Side-chain substitutions in a minibinder against TPD1 protein homolog 1

The target was TPD1 protein homolog 1 from Arabidopsis thaliana: NDFEGSNDRRSIALKARSFVSINENRTALSRKLLLSPDIGDGTNRIGQDCSKDDIVLFQGSTNPLPSGVPSYTVEIFNSCVSDCNIAEIHVSCGWFSSVRLVNPRVFRRLDYDDCLVNDGQPLGPGQSLSFQYANSFSYPLSVASVSCF

The starting minibinder had the sequence: SEEEEELKEIEKLMQRIMDEYQYAIENGSSPKVIKVLKLRVLPIANAVEPGFSYEELIEMNKIFTKKLKKILKSQ

Predicted starting complex, target first:
């Protein structure tokens, strides 16, 4: 048994990602016919099953900063069953601030209670973003609005 | 260790998800059902490396149970 513990979380995650990727080939033969017309058609309601509820936002505590300030990890991912792309994701975030720098292209406050995810760019099906922030308390983050494509 | 035990539980959850997906394919479940069963792996694919716990992953999976129930109701 050669279990090396240093990257066990990574190996589990890689196995899960491989599983997600393996089965997409079953649509390979018809992907060009379906993707081109459906994506470009403004009257197509592909997003009828798509709503802000398809963006899943979770946060949990992680190890504090060396200074002792609490730290939190946020995971945001697109769980859309209908292969939708979701952009312009806005999160209710109060007066979000962080002692630790958060990459502003990933998550930034535009105004009171309005934070922008991924600089407004789309998350494709099954894609995710992660960031960490630090403050003496966690913010009650929730998805406020999205644009489905 | 506590981390080792947690990782074992996460691996068991992943294997269960994969087995249920495979069973659904073999038994001719509808494409929407099969898609939701596959997507149940997403919390493991996306949230294990950031450090989320087994309990948090179970909570995330409830979203997919709700999606499945909606699909089965609409059929």
């Amino acid at each position: 048994n050669d279990f090396e513990g240093s990257n066990d979380r990574r190996s589990i995650a890689l196995k899960a990602r491989s599983f997600v990727s393996i089965n997409e080939n079953r649509t390979a033969l018809s992907r060009k016919l379906l993707l081109s017309p459906d994506i470009g058609d403004g009257t197509n309601r592909i997003g009828q099953d798509c709503s802000k509820d398809d963006i899943v936002l979770f946060q949990g505590s992680t190890n504090p900063l060396p200074s002792g300030v609490p730290s939190y990890t946020v995971e945001i991912f697109n769980s859309c069953v209908s292969d939708c792309n979701i952009a312009e994701i806005h999160v209710s975030c109060g007066w979000f601030s962080s002692v630790r720098l958060v990459n502003p292209r990933v998550f930034r406050r535009l105004d009171y209670d309005d934070c922008l995810v991924n600089d407004g760019q789309p998350l494709g099906p099954g894609q995710s973003l992660s960031f960490q922030y630090a403050n003496s308390f966690s913010y009650p983050l929730s998805v406020a609005s999205v644009s489905c494509f | 260790s506590e981390e080792e035990e947690e990782l074992k539980e996460i691996e068991k959850l992943m294997q269960r998800i994969m087995d249920e997906y495979q069973y659904a394919i073999e038994n001719g479940s509808s494409p929407k059902v099969i898609k939701v069963l596959k997507l149940r792996v997403l919390p493991i694919a996306n949230a294990v490396e950031p450090g989320f716990s087994y309990e948090e992953l179970i909570e995330m999976n409830k979203i997919f149970t709700k999606k499945l129930k909606k699909i089965l109701k609409s059929q």

No binder was made or assayed, and all structures and binding effects are predictions.

Round 1 introduced E6Q+K35I+E49K, replacing binder residues that formed salt bridges with target R9, D83 and R17, respectively. Computed binding fell sharply, and the starting design remained the parent sequence. The bridges were gone and K49 lay near target R10, suggesting that repulsion compounded the loss of charge pairing.

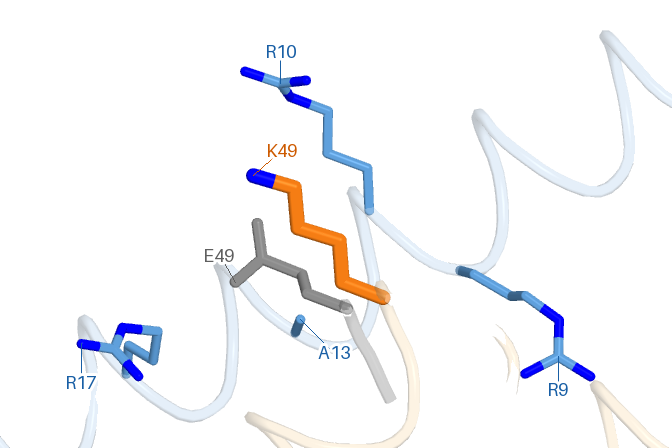
E49K, with the old side chain in gray, the new one in orange and target R9, R10, A13 and R17 in blue. Throughout, dashed lines are the polar contacts of just the one model drawn; the text follows the consensus of the predictions, so the two can differ.

In round 2, I17L+K35S+P50K changed a residue without steady target contact, the lysine paired with target D83, and a proline grazing target T73. Computed binding was essentially unchanged, so the parent sequence stayed. S35 lost the bridge, while K50 paired with target E75 and hydrogen-bonded to S130. Either these changes offset each other or neither mattered much.

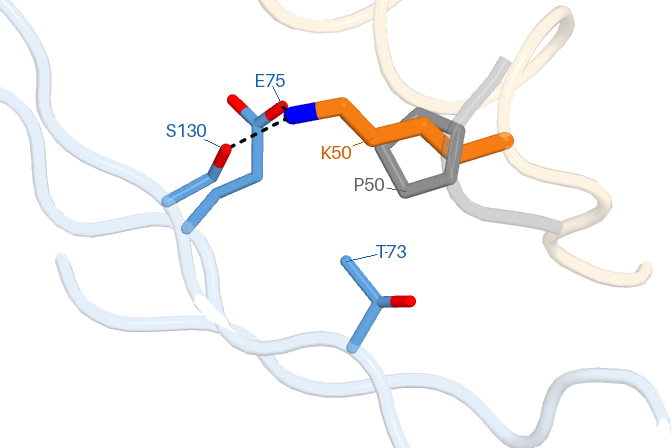
P50K beside target T73, E75 and S130.

Round 3 tried E3Y+E6D+G51E. Binder E3 had no stable partner, E6 paired with target R9, and the loop residue G51 brushed that arginine. The predicted effect was strongly negative, and the variant was dropped. Y3 touched target G5, D6 kept the bridge, and E51 reached target S6 and R9. These contacts did not explain the decline, though the loop may have needed glycine's flexibility.

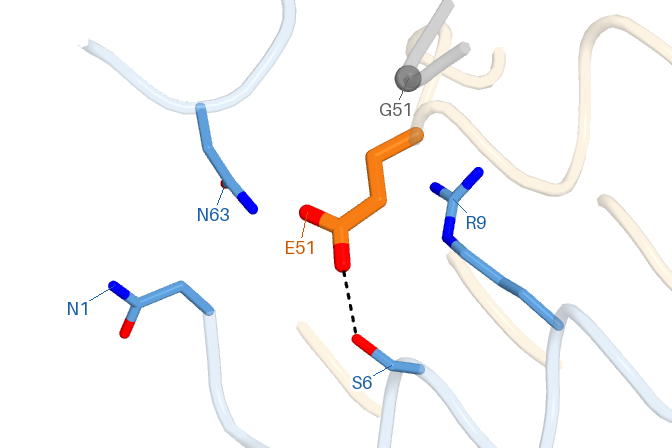
G51E near target S6 and R9.

L39V+V48W+G51D followed in round 4. Binder L39 had rested on target V81, while V48 held target R9 through packing and a backbone hydrogen bond, with G51 nearby. Computed binding went down steeply, and nothing was retained. The binder could not be placed reliably, leaving crowding by tryptophan and loss of the glycine as conjectures.

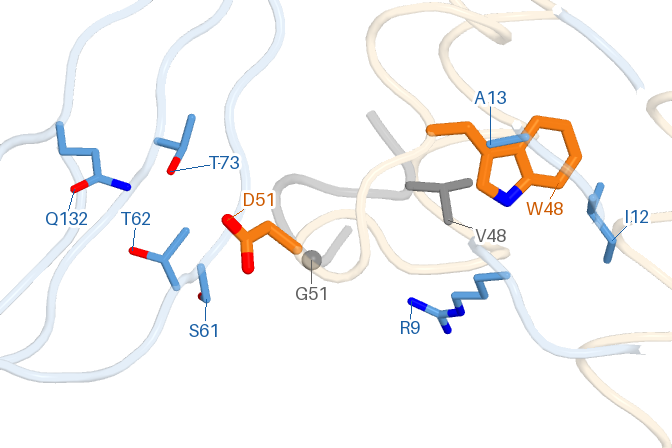
V48W and G51D with target R9, I12, A13 and T73.

Round 5 combined E3D+I44Y+N46H, where only N46 had a steady partner, target S128. With a large negative predicted effect, the set was discarded. H46 preserved that hydrogen bond and Y44 reached target I12, but contacts with target R9, V20 and N23 were lost elsewhere. The larger side chains may have shifted the binder's helices.

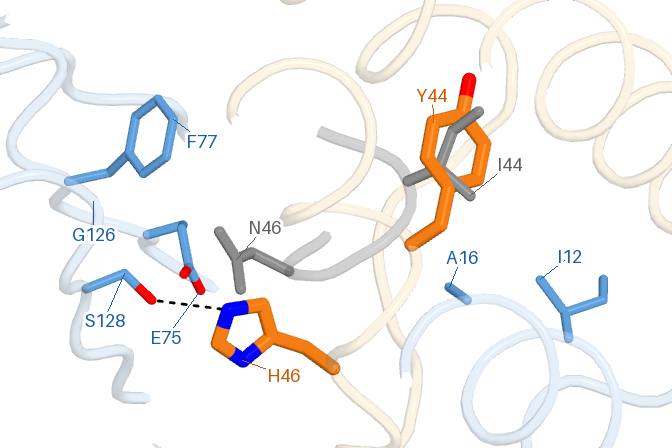
N46H and I44Y among target I12, A16, E75 and S128.

In round 6, L7E+K35R+I44V+F52R altered L7, against target D8 and R9; K35, paired with target D83; the unengaged I44; and F52, spread over target F58, Q59, G60, T73 and E75. Computed binding dropped far below that of the parent sequence, which was kept. No dependable complex emerged. Placing charges at hydrophobic packing positions was a plausible cause.

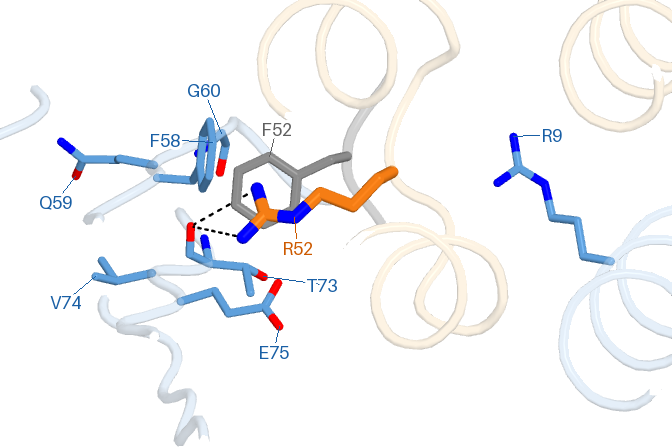
F52R with target R9, F58, Q59, G60 and T73.

Round 7 made V41R+L42H+A45M in the second helix. V41 and L42 had shared target V20, L42 also covered target F77 and G126, and A45 skimmed the target helix around A16. The predicted effect was heavily negative, and the substitutions were abandoned. Although R41 paired with target E24 and M45 met target A16 and V20, H42 made only glancing contact. Lost leucine packing or crowding by methionine may have outweighed the additions.

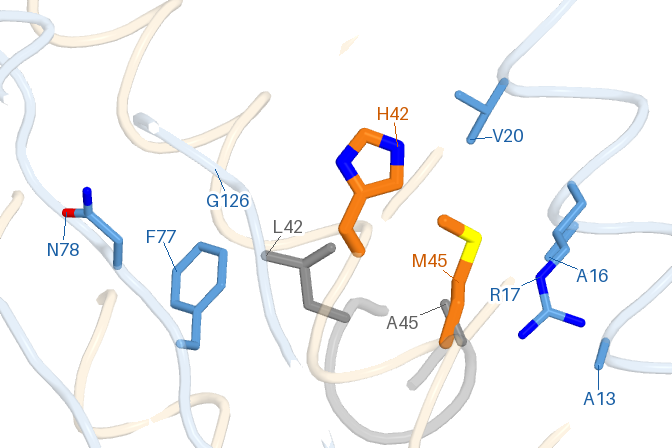
A45M and L42H facing target A16, V20, F77 and G126.

Round 8 introduced E3K+L7I+L39Y. Binder E3 had lacked a partner, L7 lay against target D8 and R9, and L39 touched only target V81. Computed binding rose greatly, and this became the parent sequence. K3 reached target D2, and I7 kept leucine's contacts. Y39 extended across target F77, S79, V81 and G126, hydrogen-bonding to the G126 backbone. Broader coverage by the aromatic ring seemed the likeliest explanation, although it was not tested alone.

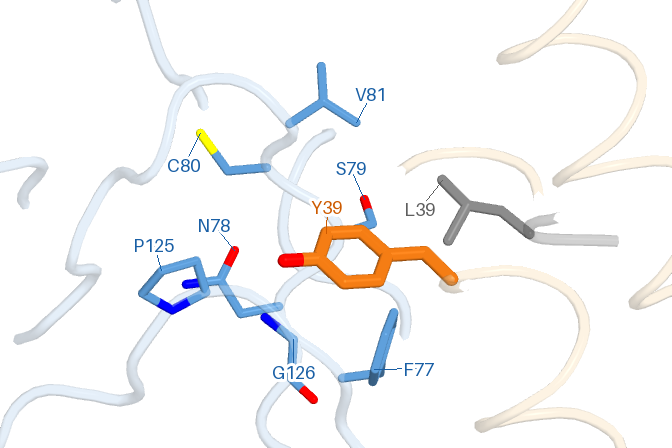
L39Y against target F77, S79, V81 and G126.

K35S+Y39F+P50A, in round 9, changed that tyrosine, the lysine bridging to target D83, and the proline now on target T73. Computed binding went down, so the parent sequence stood. A50 still touched T73, but S35 lost the bridge, and F39 lost the hydrogen bond and its packing with target F77 and S79. Because K35S had been tolerated in round 2, suspicion fell on the missing hydroxyl, which may have positioned the ring.

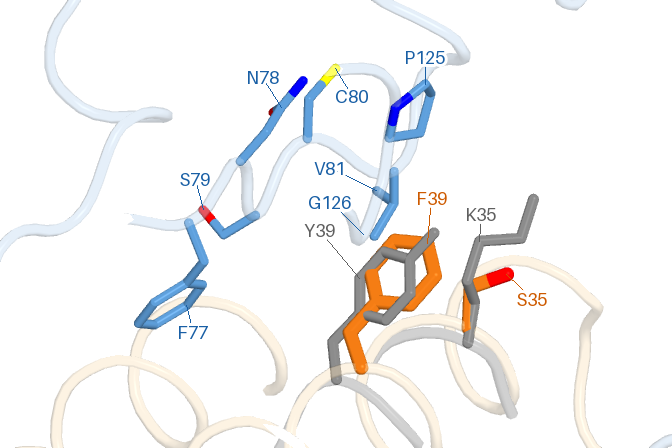
Y39F and K35S near target F77, V81, P125 and G126.

Round 10 applied I7L+Q22K+P50K to residues touching target D8 and R9, F19, and T73, respectively. The predicted effect was neutral, and none was adopted. L7 retained target D8, and K50 stayed on target T73 without the salt bridge seen earlier. K22 kept target F19 but approached the like-charged R26. Tolerance of leucine suggested that L7I had contributed little in round 8.

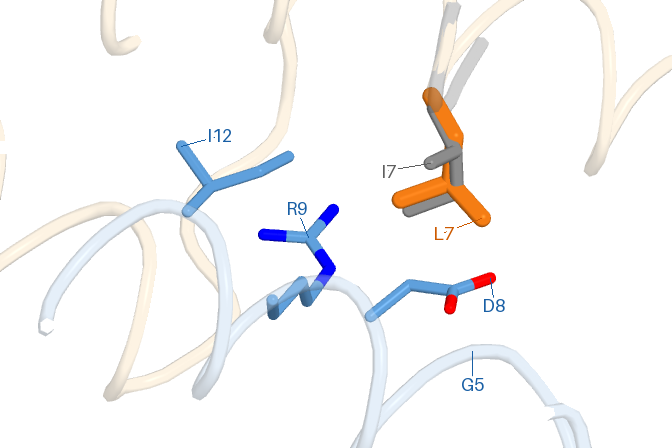
I7L beside target G5, D8, R9 and I12.

In round 11, E26D+V36L+L72K replaced a glutamate paired with target R26, a valine on target V81, and a leucine with no steady target contact. Computed binding edged up, and all three entered the parent sequence. L36 stayed on V81, while neither D26 nor K72 engaged the target. Elsewhere, binder Q22 and N46 gained hydrogen bonds to target N23 and E75. These, or a snugger fit of leucine, might have supplied the small gain.

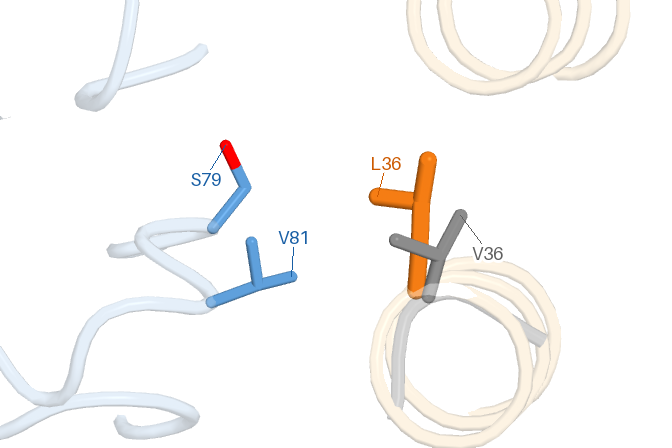
V36L with target S79 and V81.

Round 12 tested K3Y+E11L+K35M. Binder K3 had lightly touched target D2 and E4, E11 lay on target I12, and K35 paired with target D83. The variant lost much of its computed binding and was set aside. Y3 grazed target D8 and R9, L11 stayed on I12, and M35 touched target V81 without the bridge. Binder Q15 and M18 also lost hold of target K15, so removing the charges may have displaced the first helix.

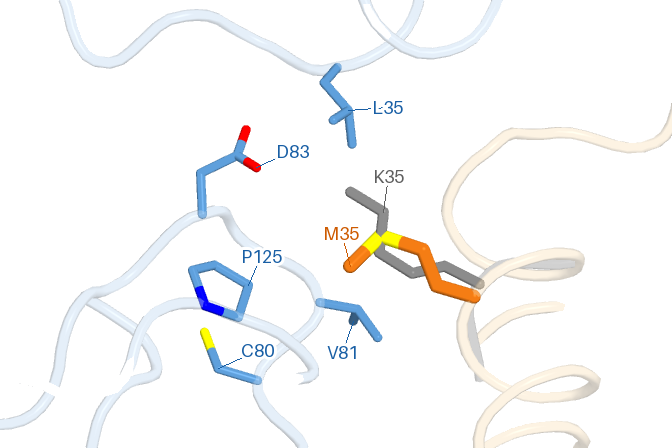
K35M near target C80, V81, D83 and P125.

Q15E+Y23K+E56D made up round 13. Binder Q15 had hydrogen-bonded to target K15, Y23 had no lasting partner, and E56 lay on target G60. Computed binding held level, leaving the parent sequence in place. E15 formed a salt bridge with K15, K23 remained unengaged, and the shorter D56 scarcely reached the target. The new bridge may have been offset by one lost between binder E49 and target R10.

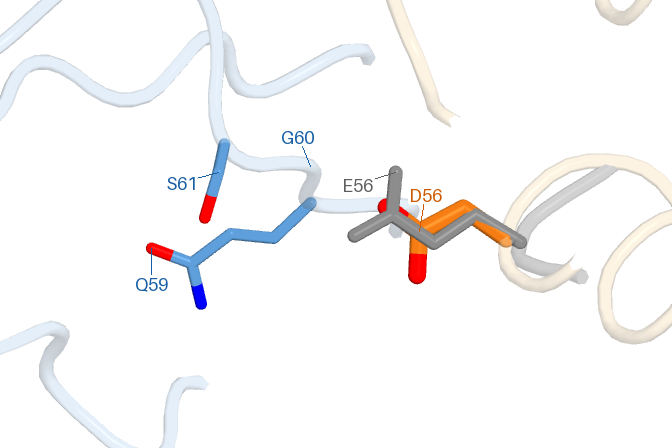
E56D alongside target Q59, G60 and S61.

Round 14 brought K3E+Y39N+F52M, changing the lysine near target D2, the tyrosine spanning target F77 and V81, and the phenylalanine over target F58 and T73. The predicted effect was severely negative, and the set was rejected. The modelled placement was too uncertain to assign contacts. Removing both aromatic rings probably cost much of the packing, though their separate roles were unresolved.

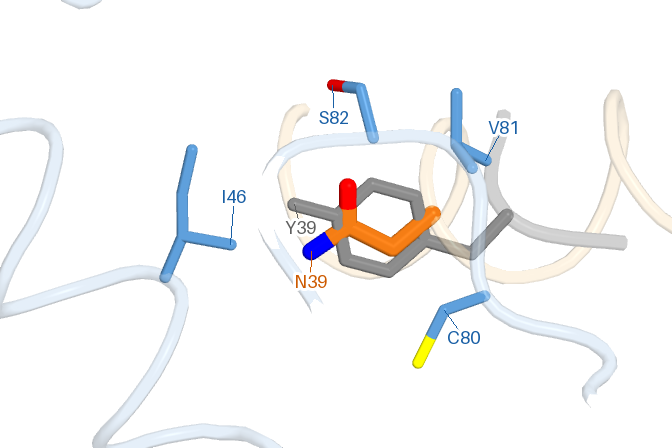
Y39N, with the old binder overlaid on the new pose, near target I46, C80, V81 and S82.

In round 15, Q22K+S29A+P50L+S74A replaced a glutamine contacting target F19 and N23, the proline on target T73, and two serines without steady partners. Computed binding went up slightly, and the substitutions were kept. K22 retained F19 despite nearby target R26, L50 stayed on T73, and the new alanines remained unengaged. Binder Y39, A45 and N46 added contacts with target C80, A13 and S128, respectively, hinting that the second helix had settled more closely.

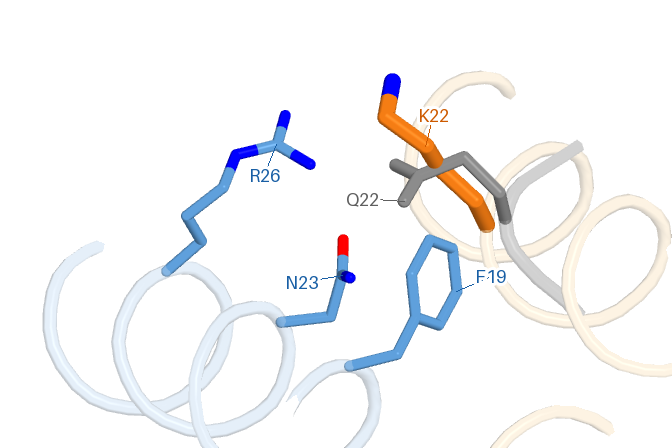
Q22K with target F19, N23 and R26.

The best design carried E3K+L7I+Q22K+E26D+S29A+V36L+L39Y+P50L+L72K+S74A, with computed binding far above that of the start: SEKEEEIKEIEKLMQRIMDEYKYAIDNGASPKVIKLLKYRVLPIANAVELGFSYEELIEMNKIFTKKLKKIKKAQ

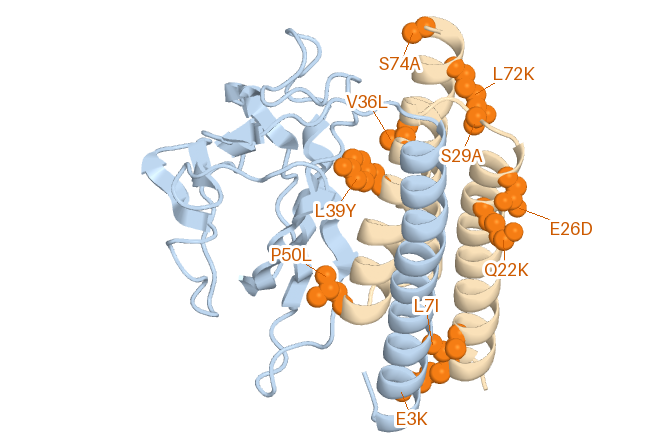
The final complex, with the target in pale blue, the binder in pale orange and side chains differing from the start as orange spheres.

Overall, the predictions favored aromatic side chains at binder positions 39 and 52: tyrosine across target F77, S79, V81 and G126, and phenylalanine over target F58, G60 and T73. Binder M60, I63 and F64 added packing around target F58. Along the target's helical surface from D8 to N23, the favored design presented the largely hydrophobic I7, M14, M18, Y21, V41 and L42. Binder E6 and E49 supplied acids for target R9 and R17, binder K35 and K38 met target D83 and E24, and N46 provided hydrogen bonds. Position 50 accepted several side chains.

The predictions disfavored sets that put charges at binder positions 7 and 52, a positive charge at 49 or a polar residue at 42, as well as those that enlarged positions 44, 45 or 48, replaced G51, or removed the tyrosine at 39. Because substitutions always came in groups, each single-position preference remains an inference.